# Single-residue swaps in a nanobody designed against ribosomal protein uS15

The target is small ribosomal subunit protein uS15 from *Thermomicrobium roseum*.

Target sequence: MALYKAQKAAIIEQFRQHENDTGSTEVQVALLTERINILTEHLREHKHDYHSRRGLMKLVGQRRRLLRYLKRTDAQRYQALIQRLGLRG

Starting nanobody (VHH), numbered sequentially along the chain: EVQLVESGGGVVQPGGSLRLSCAASGFTLSNRFMYWYRQAAGIERELIASILSFGGTYYVDSVKGRFTISRDNSENTMYLQMNSLRAEDTGLYYCATLAFLDGAIRQVWGQGTLVTVSS

Predicted complex (target, then binder):
């Protein structure tokens, strides 16, 4: 599995908080957002794909928990992140 | 059917400019993370630029300040404006994204468009 390694690396580079950061809250939220956007579009056309819908709900929950944590602990980083990704919060 | 088609490659002199296009079909590119890669002879395909939802952009150092990624959501098309081209920019240029295909999220590539920078 190729894991879209270079695409993941681009997200890490763009959202890292310091040079060695590969797993920060921002990186995780960005990776989740890419997958959420893809699944959301899929489910508009395949409304009865309950397996994929359950998966989407898990990803949305994961992103929400990370965003809530970031907002509570660093509101400036939170605001910057949601603006860059086009999220409402 | 999810497809990407690159165009706009050609032969250009050093210092010249080209604008590459990546036409998308089978999905709406405005809410997608989209990428440009290039492949020079003897080198693995390398990421050079990306554009995220709502316009966040990233460039590798070797093209920063010379290349500009953009998109036109009404045409479902992504662009790469390449200025101040150098011989080392020669290569096959691909656009890419991730898409949900056959029950999984998979990488989708175009067929590539050739850029040759030579005197």
């Amino acid at each position: 599995m190729a894991l879209y390694k270079a695409q993941k690396a681009a997200i890490i580079e763009q959202f890292r908080q310091h040079e060695n950061d590969t797993g920060s809250t921002e990186v995780q939220v960005a990776l989740l957002t890419e997958r959420i956007n893809i699944l959301t579009e899929h489910l508009r056309e395949h409304k009865h794909d309950y397996h994929s819908r359950r998966g989407l709900m898990k990803l949305v929950g994961q992103r929400r928990r990370l965003l809530r944590y970031l907002k509570r602990t660093d509101a400036q980083r939170y605001q910057a992140l949601i603006q860059r990704l086009g999220l409402r919060g | 059917e999810v497809q990407l088609v690159e165009s706009g490659g050609g032969v250009v002199q050093p210092g010249g400019s080209l604008r590459l296009s990546c036409a998308a079909s089978g999905f709406t590119l405005s809410n997608r993370f989209m990428y440009w890669y290039r492949q020079a002879a003897g080198i693995e395909r390398e990421l050079i630029a990306s554009i995220l939802s709502f316009g966040g952009t990233y460039y590798v150092d070797s093209v920063k300040g010379r290349f500009t990624i953009s998109r036109d959501n009404s045409e479902n098309t992504m662009y790469l404006q390449m200025n101040s081209l150098r011989a080392e920019d020669t290569g096959l240029y691909y656009c890419a994204t991730l898409a949900f295909l056959d029950g999984a999220i998979r990488q989708v590539w175009g067929q590539g468009t050739l850029v040759t920078v030579s005197s």

All structures and binding effects described here are predicted by computation, and none has been measured.

## Step 1. I105Q

The swap I105Q in CDR3 makes predicted binding much weaker. In the starting design, I105 rests against target R35 and I38, whereas the glutamine variant cannot be placed reliably on the target. A branched hydrocarbon probably suits I38 and the aliphatic stem of R35 better than a polar amide does. The starting design remains the running best.

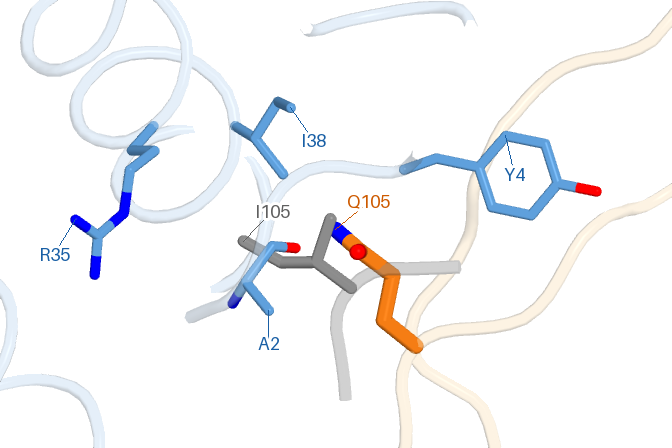
The I105Q swap, with the old side chain in gray, the new one in orange, and target Y4, R35 and I38 in blue. Throughout, dashed lines are the polar contacts of just the one model drawn; the description keeps to bonds found in a majority of the models.

## Step 2. F100R

F100R, also in CDR3, is predicted to impair binding severely and is discarded. The phenylalanine ring lies against target L39 and H42, and with arginine no dependable bound arrangement emerges. This helical patch seems to favor an aromatic ring over a flexible, charged side chain that is costly to remove from water.

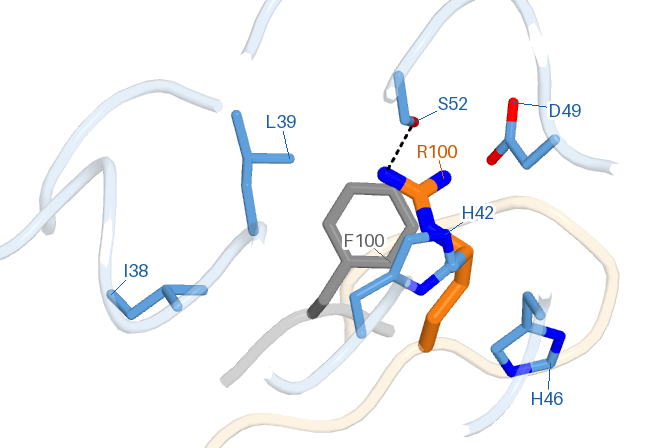
F100R beside target I38, L39, H42 and D49.

## Step 3. A99P

With A99P in CDR3, computed binding goes down sharply, so alanine stays. A99 only grazes target I38, yet the proline variant has no well-defined binding mode. Losing so slight a contact hardly explains the result. Proline restricts the backbone and removes its amide hydrogen, which may distort the loop that presents binder L98 and F100.

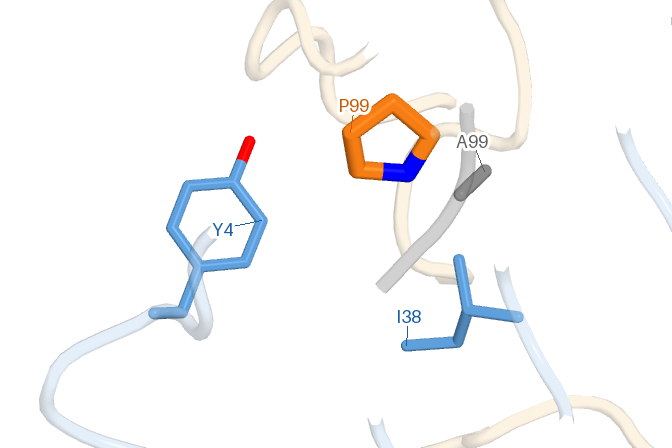
A99P with target Y4 and I38.

## Step 4. Q107D

The CDR3 swap Q107D leaves predicted binding about the same and is not carried forward. Glutamine contacts target Y4 and Q7, while aspartate lies against target M1 and L3. Binder Y35, Y37 and A96 also pick up target L3, but binder Y35 and L47 lose target A10, and Y35 loses its hydrogen bond to target E34. These gains and losses may cancel.

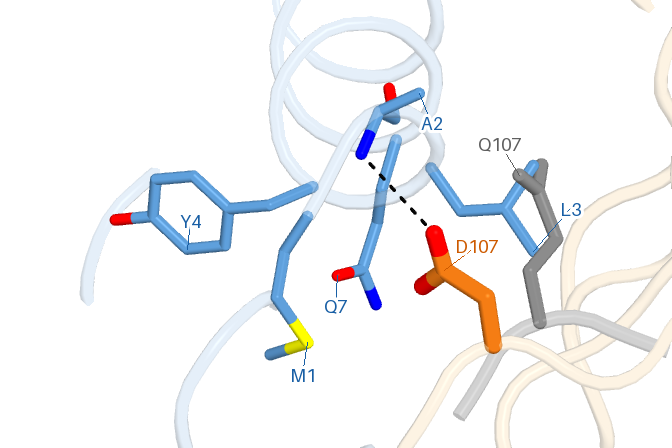
Q107D near target M1, L3, Y4 and Q7.

## Step 5. R32D

R32D in CDR1 is expected to reduce affinity greatly. Arginine forms a salt bridge with target E41 and leans on target I38, whereas the aspartate variant yields no trustworthy model of the complex. The swap replaces a hydrogen-bond donor with a carboxylate close to E41, so lost pairing and charge repulsion are likely causes. The running best is unchanged.

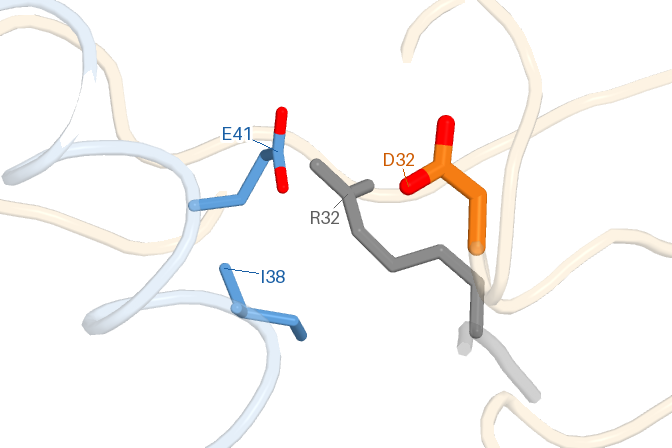
R32D with target I38 and E41.

## Step 6. N31W

After N31W in CDR1, computed binding is essentially level, and the swap is set aside. Both residues hydrogen-bond to target N37 through their backbone, which may be why such different side chains are tolerated. The indole adds no steady packing of its own, and binder R32 loses its contact with target I38.

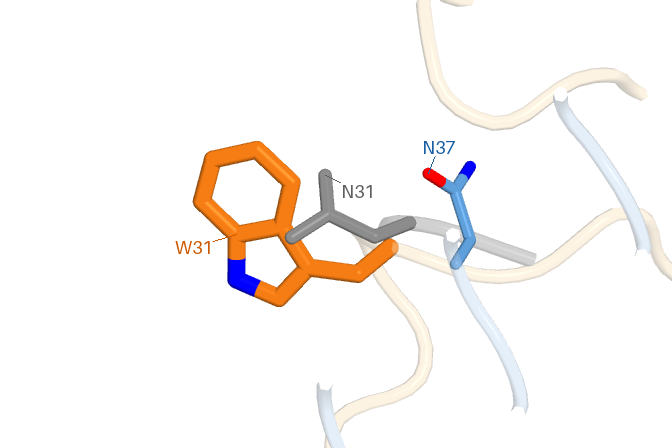
N31W next to target N37.

## Step 7. Y58P

Y58P in CDR2 has little effect on predicted binding. Tyrosine lies along target E13 and Q14, while proline meets target A10 and E13. Binder L47 gains target A6, and binder F54 gains target F15 and A30. In exchange, binder T28 loses its backbone hydrogen bond to target E41, and binder Y35 loses target A10 and its bond to E34. The interface appears to shift without net benefit, and tyrosine is retained.

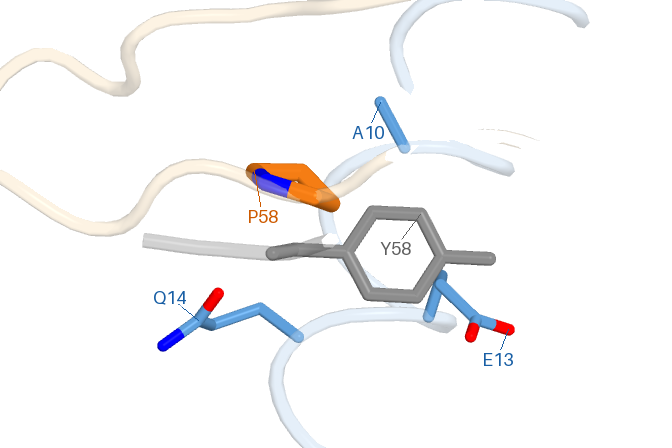
Y58P with target A10, E13 and Q14.

## Step 8. G56S

The CDR2 swap G56S is predicted to improve binding. Glycine makes no lasting contact with the target, but serine forms a hydrogen bond to the backbone of target R84, near the end of a helix. The gain plausibly comes from adding a polar anchor with very little extra bulk. The G56S variant becomes the running best.

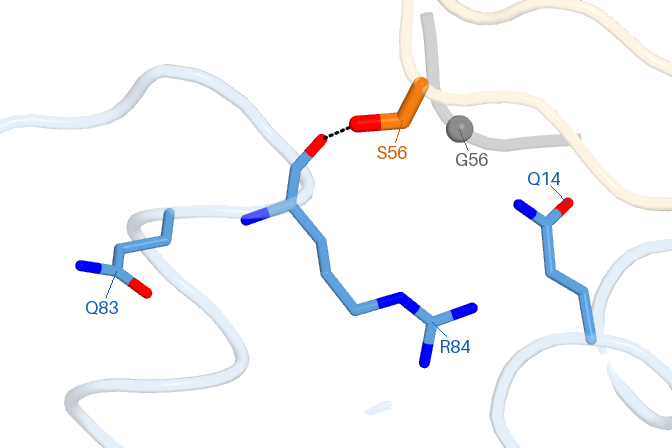
G56S near target Q14, Q83 and R84.

## Step 9. F54G

With F54G in CDR2, predicted binding is stronger, and the swap is kept. In the running best, phenylalanine sits against target L85 and G86, whereas glycine only brushes R84, L85 and G86. Binder N31 gains a backbone hydrogen bond to target N37, a contact also seen in the starting design. Local packing does not explain the improvement. Removing the ring, or freeing the backbone, may let the neighboring loops settle more comfortably.

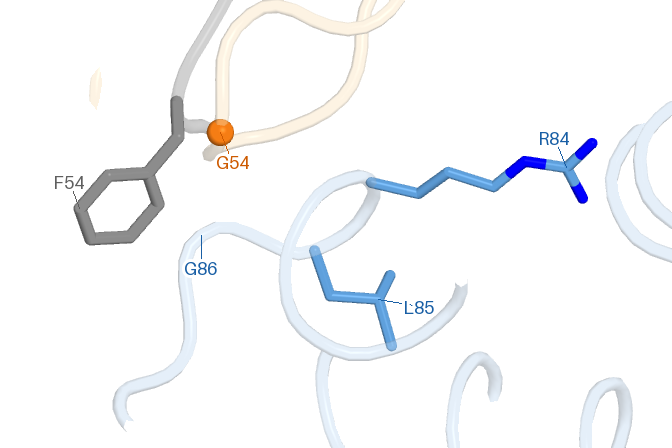
F54G beside target R84, L85 and G86.

## Step 10. Q107S

Q107S in CDR3 is expected to enhance affinity. In the running best, glutamine both touches and hydrogen-bonds to target Q7. Serine keeps a bond to Q7 and adds one to the backbone of target L3. Binder Y35 also gains packing with target I11 and binder Y37 gains a bond to Q7, although binder R32 loses target I38. The shorter polar side chain may allow a closer fit near the target's N terminus. The running best is now F54G/G56S/Q107S.

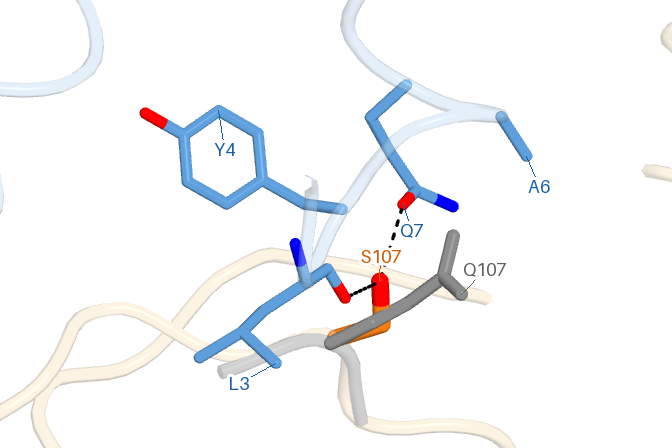
Q107S with target L3, Y4, A6 and Q7.

## Step 11. T28A

T28A in CDR1 produces no clear change in computed binding and is not adopted. Threonine hydrogen-bonds to target E41 through both backbone and side chain, while alanine scarcely reaches it. Binder S53 also loses a bond to the backbone of target L85. These bonds seem to contribute little net stability, perhaps because water can replace them.

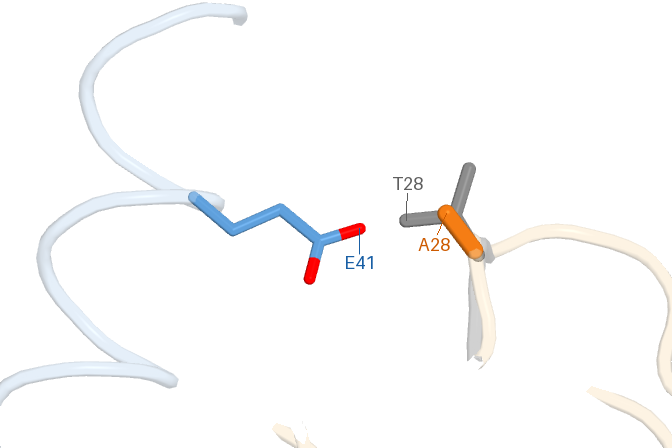
T28A next to target E41.

## Step 12. F33M

The CDR1 swap F33M makes predicted binding far weaker, and phenylalanine stays. The ring spans target I11, T33 and E34. Methionine keeps I11 and E34 and bonds to E34 through its backbone, but gives up T33. Binder Y35 loses both target I11 and its hydrogen bond to E34, and binder N31 loses its backbone bond to target N37. These wider losses suggest that the rigid ring supports the surrounding interface in a way that a flexible hydrophobic chain cannot.

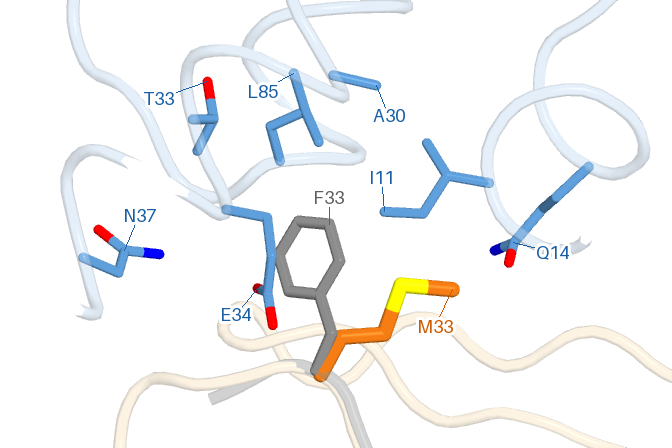
F33M among target I11, T33, E34, N37 and L85.

## Step 13. F27R

With F27R in CDR1, expected affinity is about the same. Phenylalanine makes only marginal contact with target E41, and arginine is similarly loose against target E41 and E45. No steady salt bridge forms, so a positive charge merely near these acids appears to offer little. The swap is not kept.

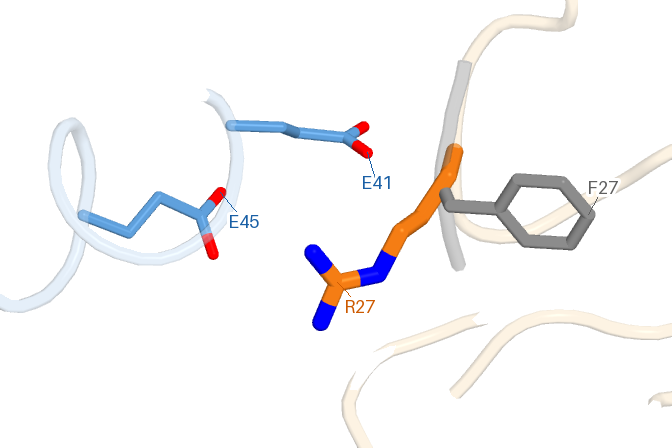
F27R near target E41 and E45.

## Step 14. L98N

L98N in CDR3 is predicted to impair binding and is dropped. Leucine fits among target Y4, Q7, E34 and I38. Asparagine retains Y4, Q7 and E34 and adds a hydrogen bond to E34, but no longer reaches I38. Binder Y37 also loses its packing with target A6 and its bond to Q7. The new polar contact apparently fails to repay the lost hydrophobic fit.

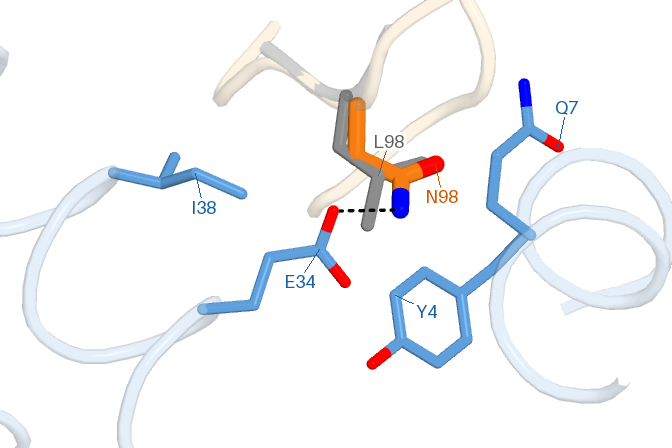
L98N among target Y4, Q7, E34 and I38.

## Step 15. L52G

After L52G in CDR2, computed binding goes down, and leucine is retained. L52 rests on target F15, whereas glycine has no persistent target contact. Binder F33 picks up F15 but loses target T33, and binder S53 loses its hydrogen bond to target N37. Removing the side chain probably leaves a gap that nearby residues fill at the expense of their own contacts.

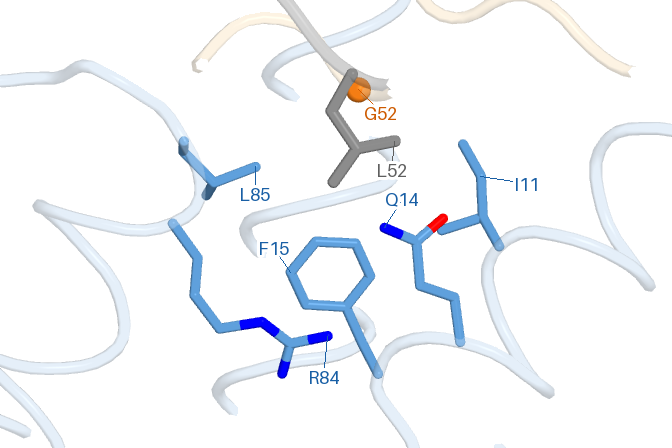
L52G with target I11, Q14, F15 and L85.

## Step 16. F100Y

The CDR3 swap F100Y is neutral for predicted binding, so the running best stands. Tyrosine preserves the ring contacts with target L39 and H42 and adds a hydrogen bond to target S52. Together with F100R, this suggests that the aromatic ring is the important feature. The extra bond may only offset the cost of taking the hydroxyl out of water.

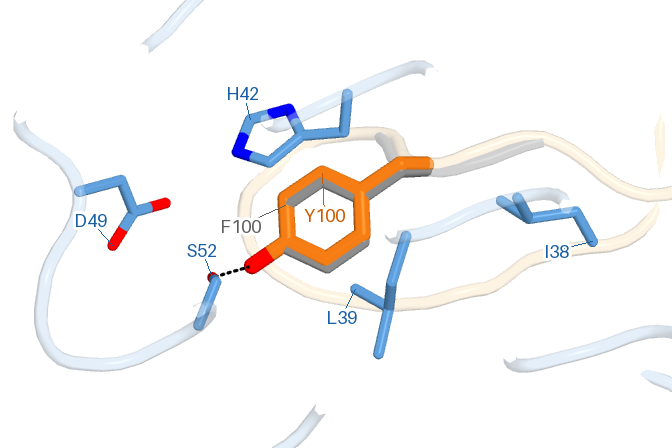
F100Y beside target L39, H42 and S52.

## Step 17. R32H

With R32H in CDR1, computed binding goes up, and the swap joins the running best. Histidine replaces the salt bridge to target E41 with a hydrogen bond. Binder N31 gains a bond to E41 while losing its backbone bond to target N37, and binder S53 loses its bond to the backbone of target L85. The compact imidazole may let binder positions 31 and 32 engage E41 together. Read alongside R32D, this suggests that E41 favors a hydrogen-bond donor here, which need not carry a full positive charge.

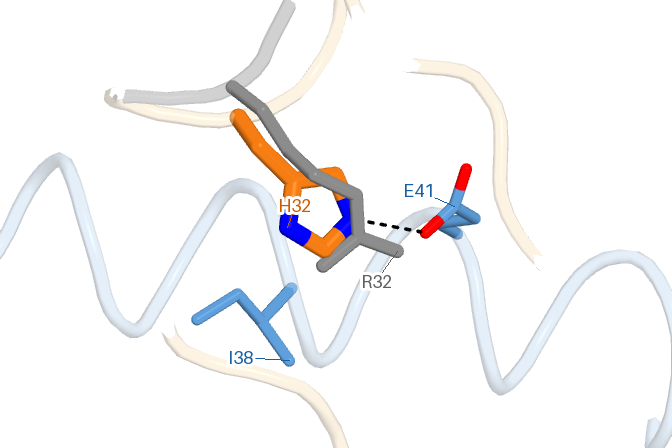
R32H with target I38 and E41.

## Step 18. T28Y

T28Y in CDR1 leaves expected affinity largely unchanged and is not carried forward. Threonine and tyrosine make the same backbone hydrogen bond to target E41, and the ring finds no steady partner. As with T28A, the identity of this side chain seems to matter little.

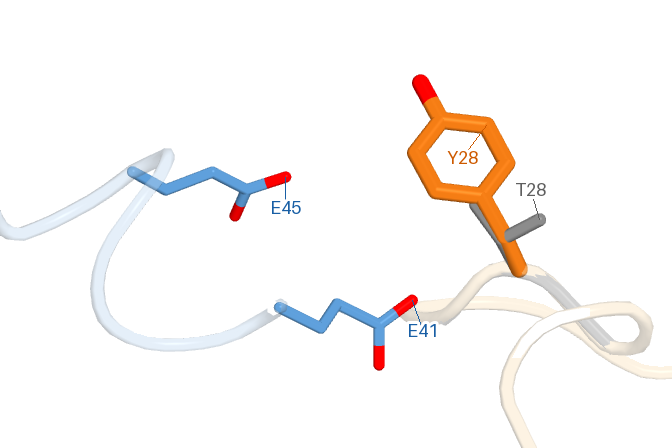
T28Y near target E41 and E45.

## Step 19. L98F

L98F in CDR3 is expected to reduce affinity, and leucine stays. Where leucine touches target Y4, Q7, E34 and I38, phenylalanine meets L3, A6 and Q7. Binder Y35 loses target Q7 and I11, and binder Y37 loses its bond to the backbone of target A6, although binder L47 gains target E13. The ring is probably too large for the space leucine occupies. Both L98F and L98N give up I38, which points to a need for the proper shape as well as hydrophobicity.

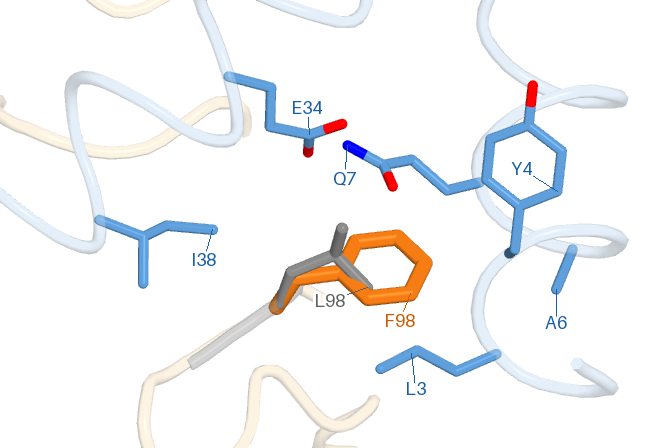
L98F among target L3, Y4, A6, Q7, E34 and I38.

## The final design and what the predictions favor

The best design overall is R32H/F54G/G56S/Q107S. Its predicted binding is much stronger than that of the starting nanobody, and its interface is modelled with confidence.

Final sequence: EVQLVESGGGVVQPGGSLRLSCAASGFTLSNHFMYWYRQAAGIERELIASILSGGSTYYVDSVKGRFTISRDNSENTMYLQMNSLRAEDTGLYYCATLAFLDGAIRSVWGQGTLVTVSS

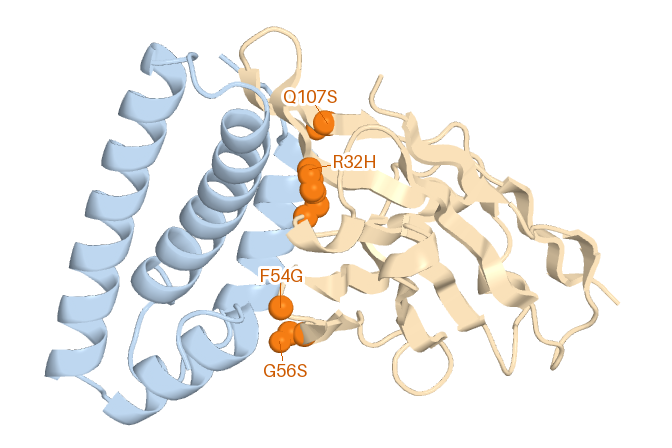
The whole final complex, with the target in pale blue, the binder in pale orange and the swapped residues of R32H/F54G/G56S/Q107S as orange spheres.

The predictions favor a binder that lays well-fitted hydrophobic side chains against the target's helices. Binder F33 covers target I11, T33, E34 and L85, and binder L52 covers target F15. In CDR3, leucine at 98 links target Y4 and Q7 with E34 and I38, and isoleucine at 105 meets target Y4, R35 and I38. Either phenylalanine or tyrosine at 100 suits target L39 and H42. Binder Y35 and Y37 also contact the target's N-terminal helix, though neither is tested by a swap.

Around this core, the predictions favor compact residues: histidine at 32 to bond with target E41, serine at 56 for the backbone of target R84, serine at 107 for target Q7, and glycine at 54. Binder positions 27, 28, 31 and 58 tolerate the swaps tried without predicted benefit.

The changes to avoid, according to the predictions, are an acid at binder position 32, proline at 99, arginine at 100, a polar amide at 98 or 105, and removal of the side chain at 52. Even hydrophobic replacements are disfavored when their shape differs, as with methionine at 33 and phenylalanine at 98. At these core positions, an added hydrogen bond is not expected to make up for lost packing.